# A minibinder against a 3-keto-disaccharide hydrolase domain

The starting design was a helical minibinder of 64 residues, modelled with its second and third helices and a loop against a 3-keto-disaccharide hydrolase domain-containing protein from Xanthomonadaceae. All structures and binding effects described here were computed, and none was measured.

Target sequence: MQHRALFGSTFLACISLAAAAPAATATAGDITASAPAATTPRSARGFQPLFDGHSLKGWHLYGQRGKPVAGWRVVDGAIVRSGPGGDLVSDRVYRDFELRIEWKIAPGGNSGIFYRAAETQAPIYRSAIEYQVLDDQRHPDAGNGRKRWASAVYDLYPPAELVARPAGEWNQARIRVRGTEVEHWLNGVKVVAYRLGSAEWNARLAQSKFKDWPEFAASRSGAIGLQDHGDEVAYRNILIRPL

Starting binder sequence: MTEETEKKATRLLKEYRKKLGDKPYRPKYVYELKEKEGLSDEEVKIYKKVLFKLEEEREKKLEK

The predicted pose of the binder on its target:
Amino acid sequence: MQHRALFGSTFLACISLAAAAPAATATAGDITASAPAATTPRSARGFQPLFDGHSLKGWHLYGQRGKPVAGWRVVDGAIVRSGPGGDLVSDRVYRDFELRIEWKIAPGGNSGIFYRAAETQAPIYRSAIEYQVLDDQRHPDAGNGRKRWASAVYDLYPPAELVARPAGEWNQARIRVRGTEVEHWLNGVKVVAYRLGSAEWNARLAQSKFKDWPEFAASRSGAIGLQDHGDEVAYRNILIRPL
Amino acid sequence: MTEETEKKATRLLKEYRKKLGDKPYRPKYVYELKEKEGLSDEEVKIYKKVLFKLEEEREKKLEK
């Protein structure tokens, strides 16, 4: 991401792309739509671990599937970015889902939770929507407007409230995607609700850093990503369910 | 108590505007005021709401 001491109109990521081998093959997260009305498959609607609590199985560095994962480790039940490596992305892709995830950011730190990430040759932020993870108190990007504050839809929608806990404390995030309707939650508060493709979305997109990237938010499916922005961050209790 | 606290928050946060010029407000100013003014956690919540409102107003002015 970057030292955007000033706003640059352009992206500031340092990562490559990957293919959105679009959920063409898979219903999001191996989960299908509900069974016929007579019986509803119980397991298809429940939360499943996206992180097993002890390994990085099911995750790879963006653009580096099958290679060793540098920069991320599991410590005390959490995925921790502790060195350079690149963004960490889920092996599976998802369409409609609810994600629950806890994050803890180091003082002055910056990270993010990507969703609908396409793995192409471009950096992850060219396709993926970002749930902002930031120490709002100390990080300079918080001086670039409300769309950069923790839990924002980065550079598109500000949070409705400032409810992030201080750096060094765990925050509870939720991201809910159903069709075109998306919600960001932080610490029990719905801080953003937006509709992909709405007039408001189009207006905000046109004034954002993403305006010149046709691949941005273009797929209805994609990976979950954890941003390496150079700072220490921890993620835990990562659960996902199909909607 | 909320109205009085909101008025004080507005006054103190607007003082930052002189240093900021046209730049956005920052969440850190609420925490600076927490320390300077001895704000309770409840007062901090109110100051955050005021900060948010002031920044929203700044953004609207810049739209045209």

In the binder's loop, P24 rested on the target's G143, N144 and G145, while R26 touched G143 and hydrogen-bonded to the backbone of H139. In helix 2, P27 sat against the target's D136, W149 and L162, and K28 and Y31 both met Q137. Helix 3 placed K48 on the target's L162 and F52 across R146, P159 and A160. The binder's E55 and E56 also lay against R146, and E59 formed a salt bridge with it.

Each candidate was built from and compared with the reference, the best design so far, which at first was the starting design. All substitutions were in the binder.

## Helix 3 along L162 and R146

The first candidate, K48F, was less likely to bind, by the model. The phenylalanine lay on the target's L162 as the lysine had, and the binder's F52 added contacts with W149 and L162. An aromatic ring beside a leucine looks reasonable, and these contacts did not explain the loss.

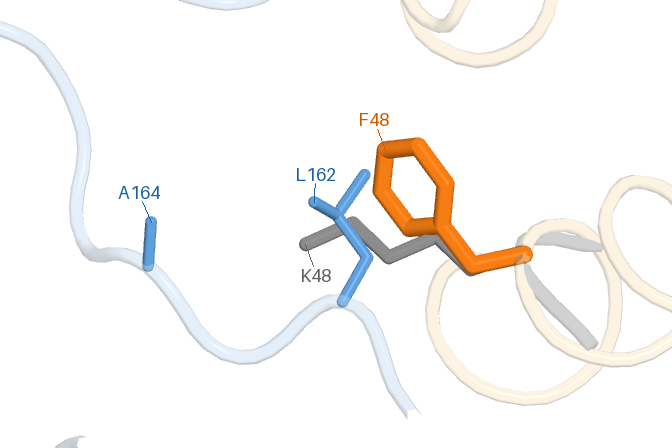
K48F beside the target's L162 and A164, with the old side chain in gray, the new one in orange and target residues in blue. Each close-up shows one of several predicted models, with close polar atoms joined by dashes; a bond that most other predictions lack is treated as absent in the text.

K48H also lowered the modelled likelihood of binding. Histidine kept the L162 contact and F52 made the same gains, while the binder's E56 came off R146. With both rings faring worse, the position may prefer lysine's flexibility or its positive charge.

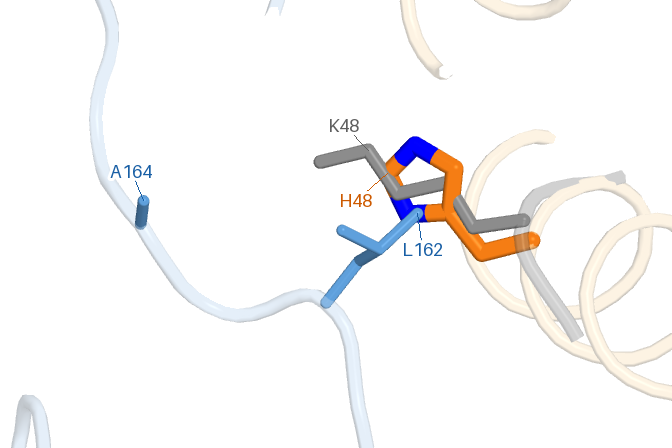
K48H with the target's L162 and A164.

With E59L, near the end of helix 3, the model made binding far less likely. Leucine is close to glutamate in size but has no charge to pair with the target's R146, and the complex could no longer be placed with confidence. That suggested the salt bridge helped fix the binder's position.

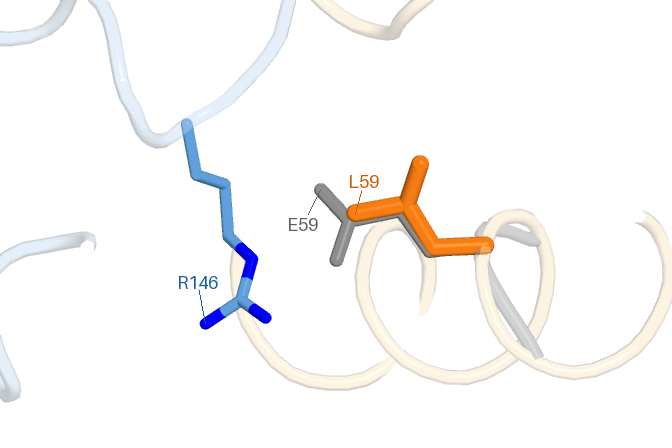
E59L laid onto the reference pose, next to the target's R146.

T5V together with E55D left the predicted chance of binding about the same. Position 5, in helix 1, had no consistent contact with the target as either residue. The shorter aspartate at 55 stayed against R146 and now formed a salt bridge with it, and F52 reached W149. The new charge pair brought no net gain in this combination, and neither substitution was kept.

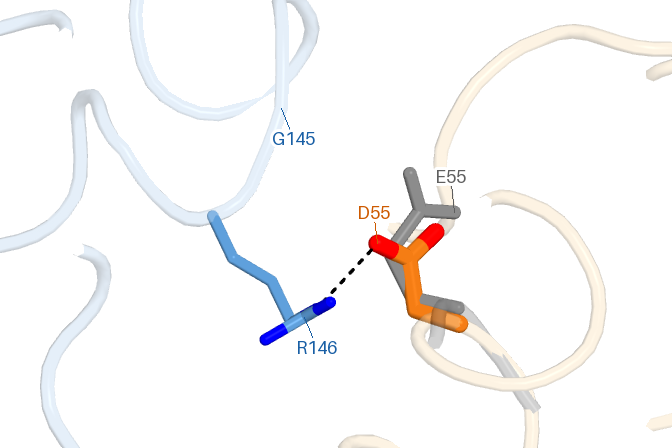
E55D near the target's G145 and R146.

## Helix 2 at Q137, and the acids facing R146

The candidate combining Y31S and E55N was much less likely to bind, by the model. Serine removed the ring that had rested on the target's Q137, and asparagine removed a negative charge beside R146. No reliable pose emerged. Either change could have been responsible, or both.

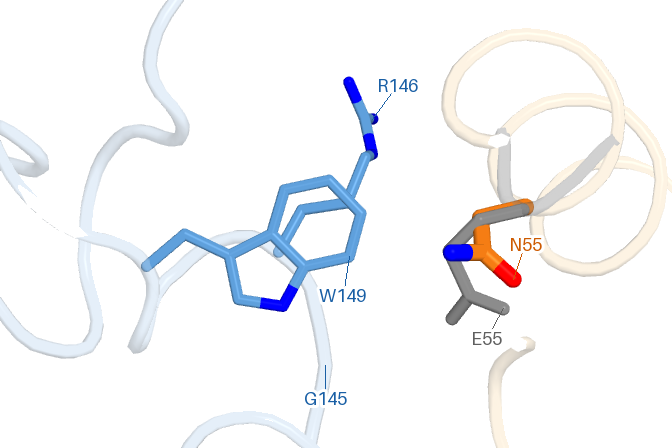
E55N laid onto the reference pose, with the target's G145, R146 and W149.

Y31R made no appreciable difference to the prediction. Arginine lay against the target's Q137 as tyrosine had; elsewhere, F52 picked up W149 and L162 and E56 left R146. A long side chain with a flat, polar end could apparently stand in for the ring, but tyrosine stayed in the reference.

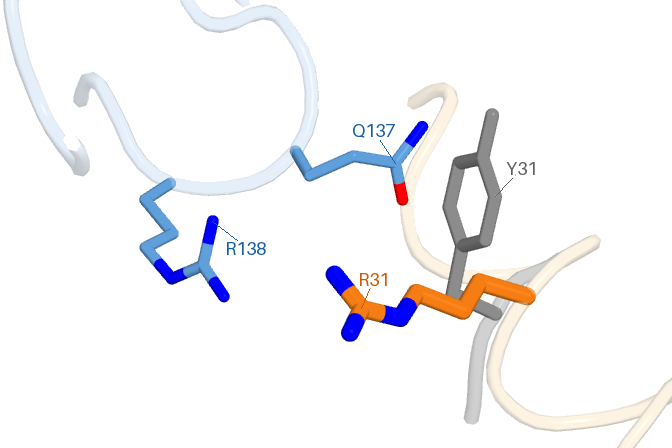
Y31R with the target's Q137 and R138.

For E59I, the computed likelihood of binding fell sharply. Isoleucine only grazed the target's R146 where glutamate had made a salt bridge, and back in the loop the binder's P24 lost G143 and N144. As with leucine, a hydrocarbon seemed a poor partner for the arginine's charged tip.

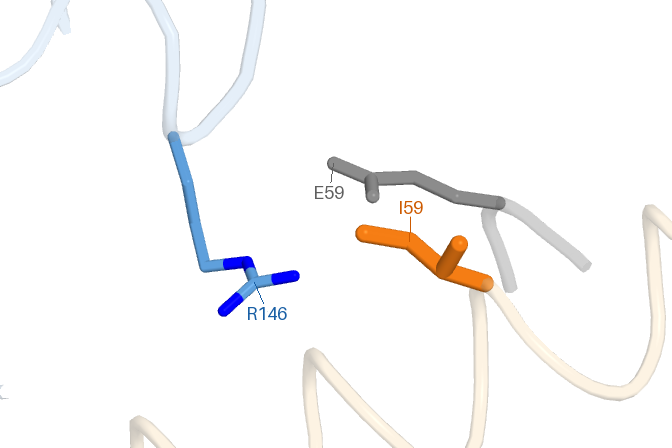
E59I opposite the target's R146.

K28R, in helix 2, was about as likely to bind as the reference, by the model. It preserved both the positive charge and the contact with the target's Q137. F52 gained W149, while P24 lost N144 and R26 lost its hydrogen bond to H139, a first hint that this bond was dispensable. The substitution was not retained.

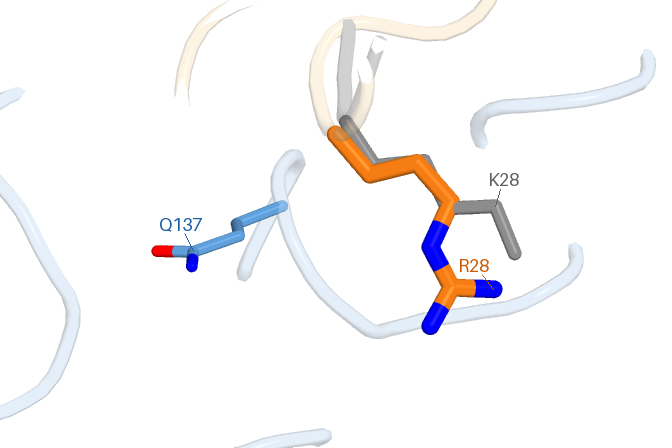
K28R against the target's Q137.

## The loop and the acidic face of helix 3

Pairing R26D with E59L made binding less likely in the model. The aspartate still touched the target's G143 and hydrogen-bonded to its backbone instead of that of H139. L59 hardly reached R146, E56 lost its contact there, and F52 gained W149. The drop was smaller than with E59L alone, so R26D may have compensated in part for the missing salt bridge.

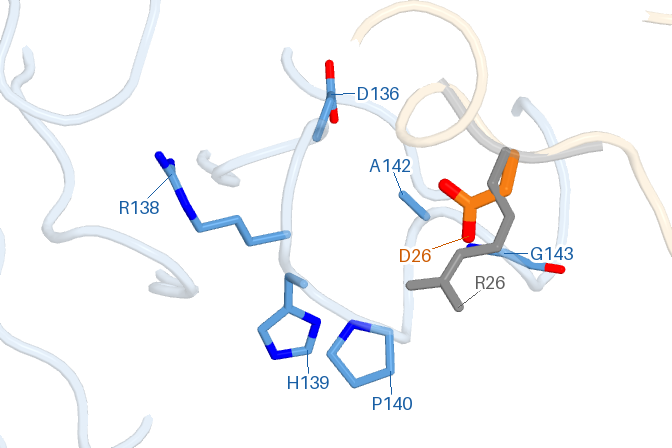
R26D among the target's D136, R138, H139, P140, A142 and G143.

F52D with E56W was far less likely to bind, by the model, and its placement on the target was uncertain. The ring that had covered the target's R146, P159 and A160 became a small charged group, and an acid beside R146 became a bulky indole. Carrying a carboxylate into a largely nonpolar patch could be costly, although the two effects could not be separated.

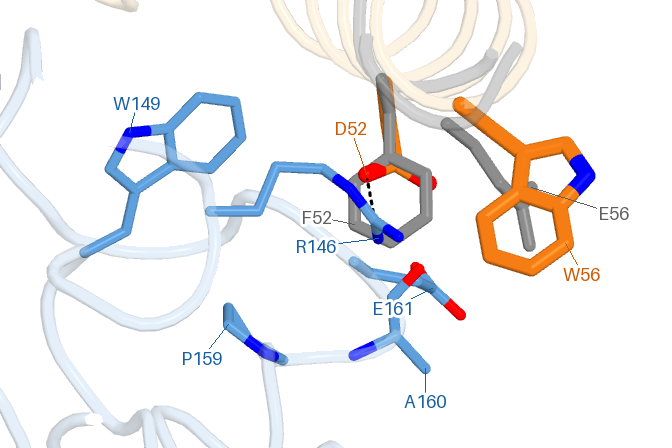
F52D and E56W with the target's R146, W149, P159, A160 and E161.

R26T left the modelled odds of binding essentially unchanged. Threonine rested on the target's A142 in place of arginine's contacts with H139 and G143, and P24 slipped off N144. The loop evidently tolerated a much smaller, neutral residue here, though the reference kept its arginine.

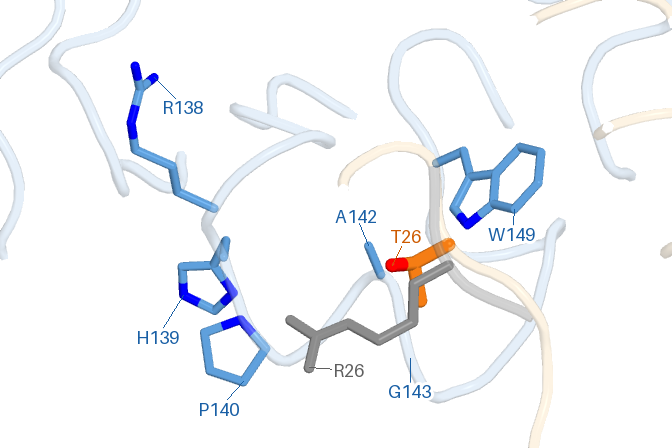
R26T with the target's R138, H139, P140, A142, G143 and W149.

The model judged K28E plus E59A far less likely to bind. Despite its reversed charge, E28 still lay on the target's Q137, but alanine at 59 scarcely met R146. The loop also loosened, with P24 losing G143 and N144, and R26 its bond to H139. The result resembled E59I, which pointed toward the lost salt bridge without clearing K28E.

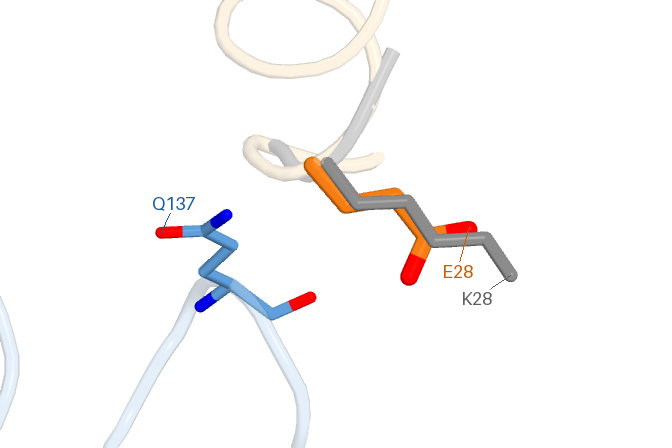
K28E beside the target's Q137.

R26S combined with E55D was more likely to bind, by the model. Serine gave up the hydrogen bond to the target's H139 and only brushed D136, A142 and G143. D55 again formed a salt bridge with R146, joining E59, while F52 gained W149 and K28 drew back from Q137. A small loop residue may have let the binder settle around the new charge pair, but E55D had brought no gain alongside T5V and R26S was never tried alone, so the credit belonged to the pair. This candidate became the reference, and both substitutions were carried forward.

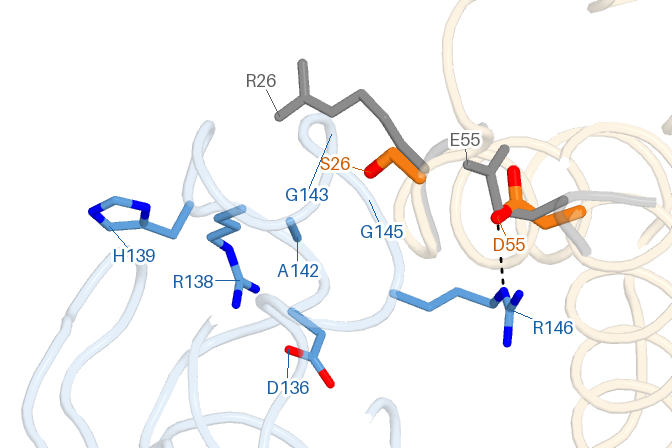
R26S and E55D with the target's D136, R138, H139, A142, G143, G145 and R146.

On that background, E56K neither raised nor lowered the predicted likelihood of binding to any real degree. Glutamate at 56 now had only a glancing contact with the target's R146, and so did lysine. Tolerance of a charge reversal suggested that this position lay outside the important pairing with the arginine. E56 was left in place.

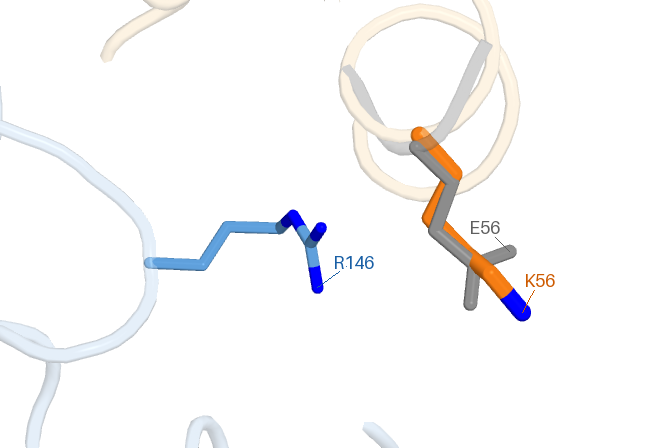
E56K near the target's R146.

Y25P together with E56K made binding much less likely, according to the model. The loop tyrosine had lightly touched the target's A142, G143 and W149; proline kept faint contact with A142 and W149, and K56 remained marginal to R146. Since E56K alone had been neutral, Y25P was the probable cause. The small contact changes hardly accounted for it, but a proline directly after P24 could have restricted the loop's shape.

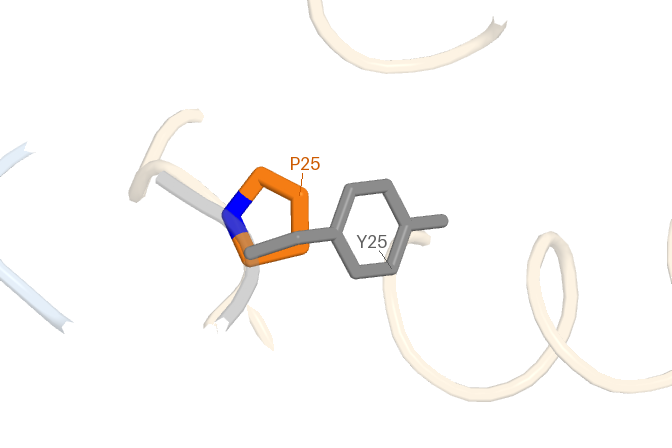
Y25P, with no target residue near enough to be drawn.

The candidate carrying E56F and E59D was less likely to bind, by the model. Phenylalanine made fuller contact with the target's R146 than glutamate had, and D59 preserved the salt bridge, but F52 lost W149. The shorter acid or the added ring may have shifted helix 3, showing that a salt bridge at 59 was not enough by itself.

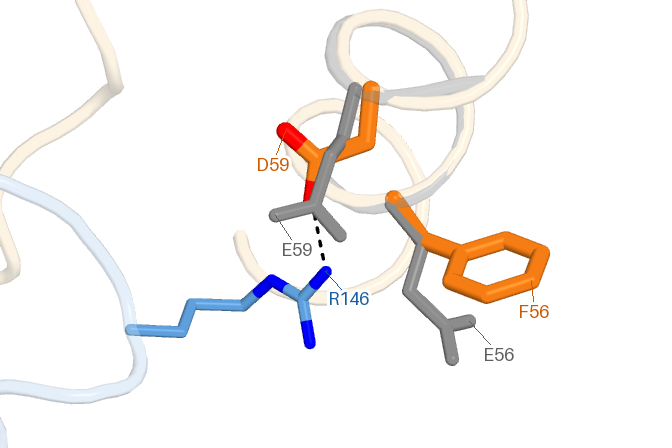
E56F and E59D around the target's R146.

## The surface around W149 and L162

K28V with L51F brought a large fall in the modelled likelihood of binding. Both positions went from slight to fuller contact, V28 with the target's Q137 and F51, in helix 3, with W149 and L162. The binder's K48 also gained a hydrogen bond to the backbone of A164. However, F52 left R146, and E59 merely touched the arginine without a salt bridge. The new packing may have displaced helix 3 at the expense of that charge pair, though neither substitution was tested alone.

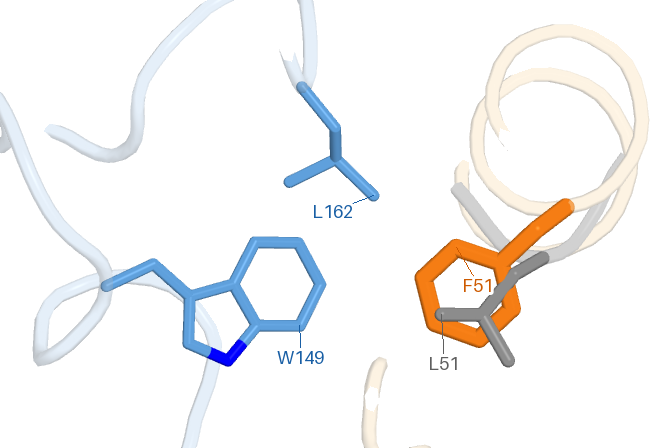
L51F against the target's W149 and L162.

F52M was more likely to bind, by the model. Phenylalanine in the reference had spanned the target's R146, W149, P159, A160 and E161. Methionine gave up R146 and P159, kept the others and added L162. Its flexible, nonpolar chain probably fitted the surface by W149 and L162 better than a rigid ring did. The substitution was kept.

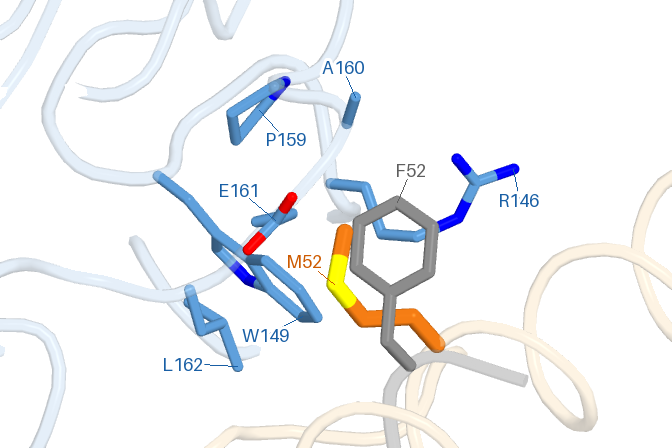
F52M with the target's R146, W149, P159, A160, E161 and L162.

## What the target wants from a binder

The best design overall carried R26S, F52M and E55D. By the model it was far more likely to bind than the starting design, and its interface was predicted with confidence.

Final binder sequence: MTEETEKKATRLLKEYRKKLGDKPYSPKYVYELKEKEGLSDEEVKIYKKVLMKLDEEREKKLEK

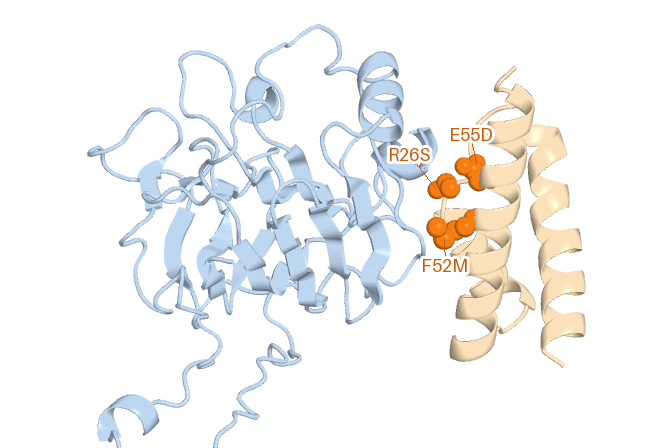
The final complex, with the target in pale blue, the binder in pale orange and side chains that differ from the start as orange spheres.

The predictions favored acidic partners for the target's helical R146, supplied by the binder's E59 and D55. Glutamate at 59 had the strongest support, since every candidate that replaced it fared worse, while aspartate at 55 helped only in company with a small serine at 26. On the target's loops around W149, A160 and L162, the preference was for nonpolar side chains of moderate size, with methionine at 52 supported by L51 and P27 and flanked by a flexible lysine at 48. P24 rested on the target's N144 and G145, and Q137 accepted a large side chain at 31, either tyrosine or arginine. Positions 26 and 56 tolerated some variation, as did lysine to arginine at 28.

The predictions argued against nonpolar residues at 59, rings at 48 and proline at 25. An acid at 52, a ring at 51 or 56, serine at 31 and asparagine at 55 all deserved caution, although each appeared only in a pair. Above all, the model favored keeping the salt bridge between the binder's E59 and the target's R146 over adding contacts elsewhere.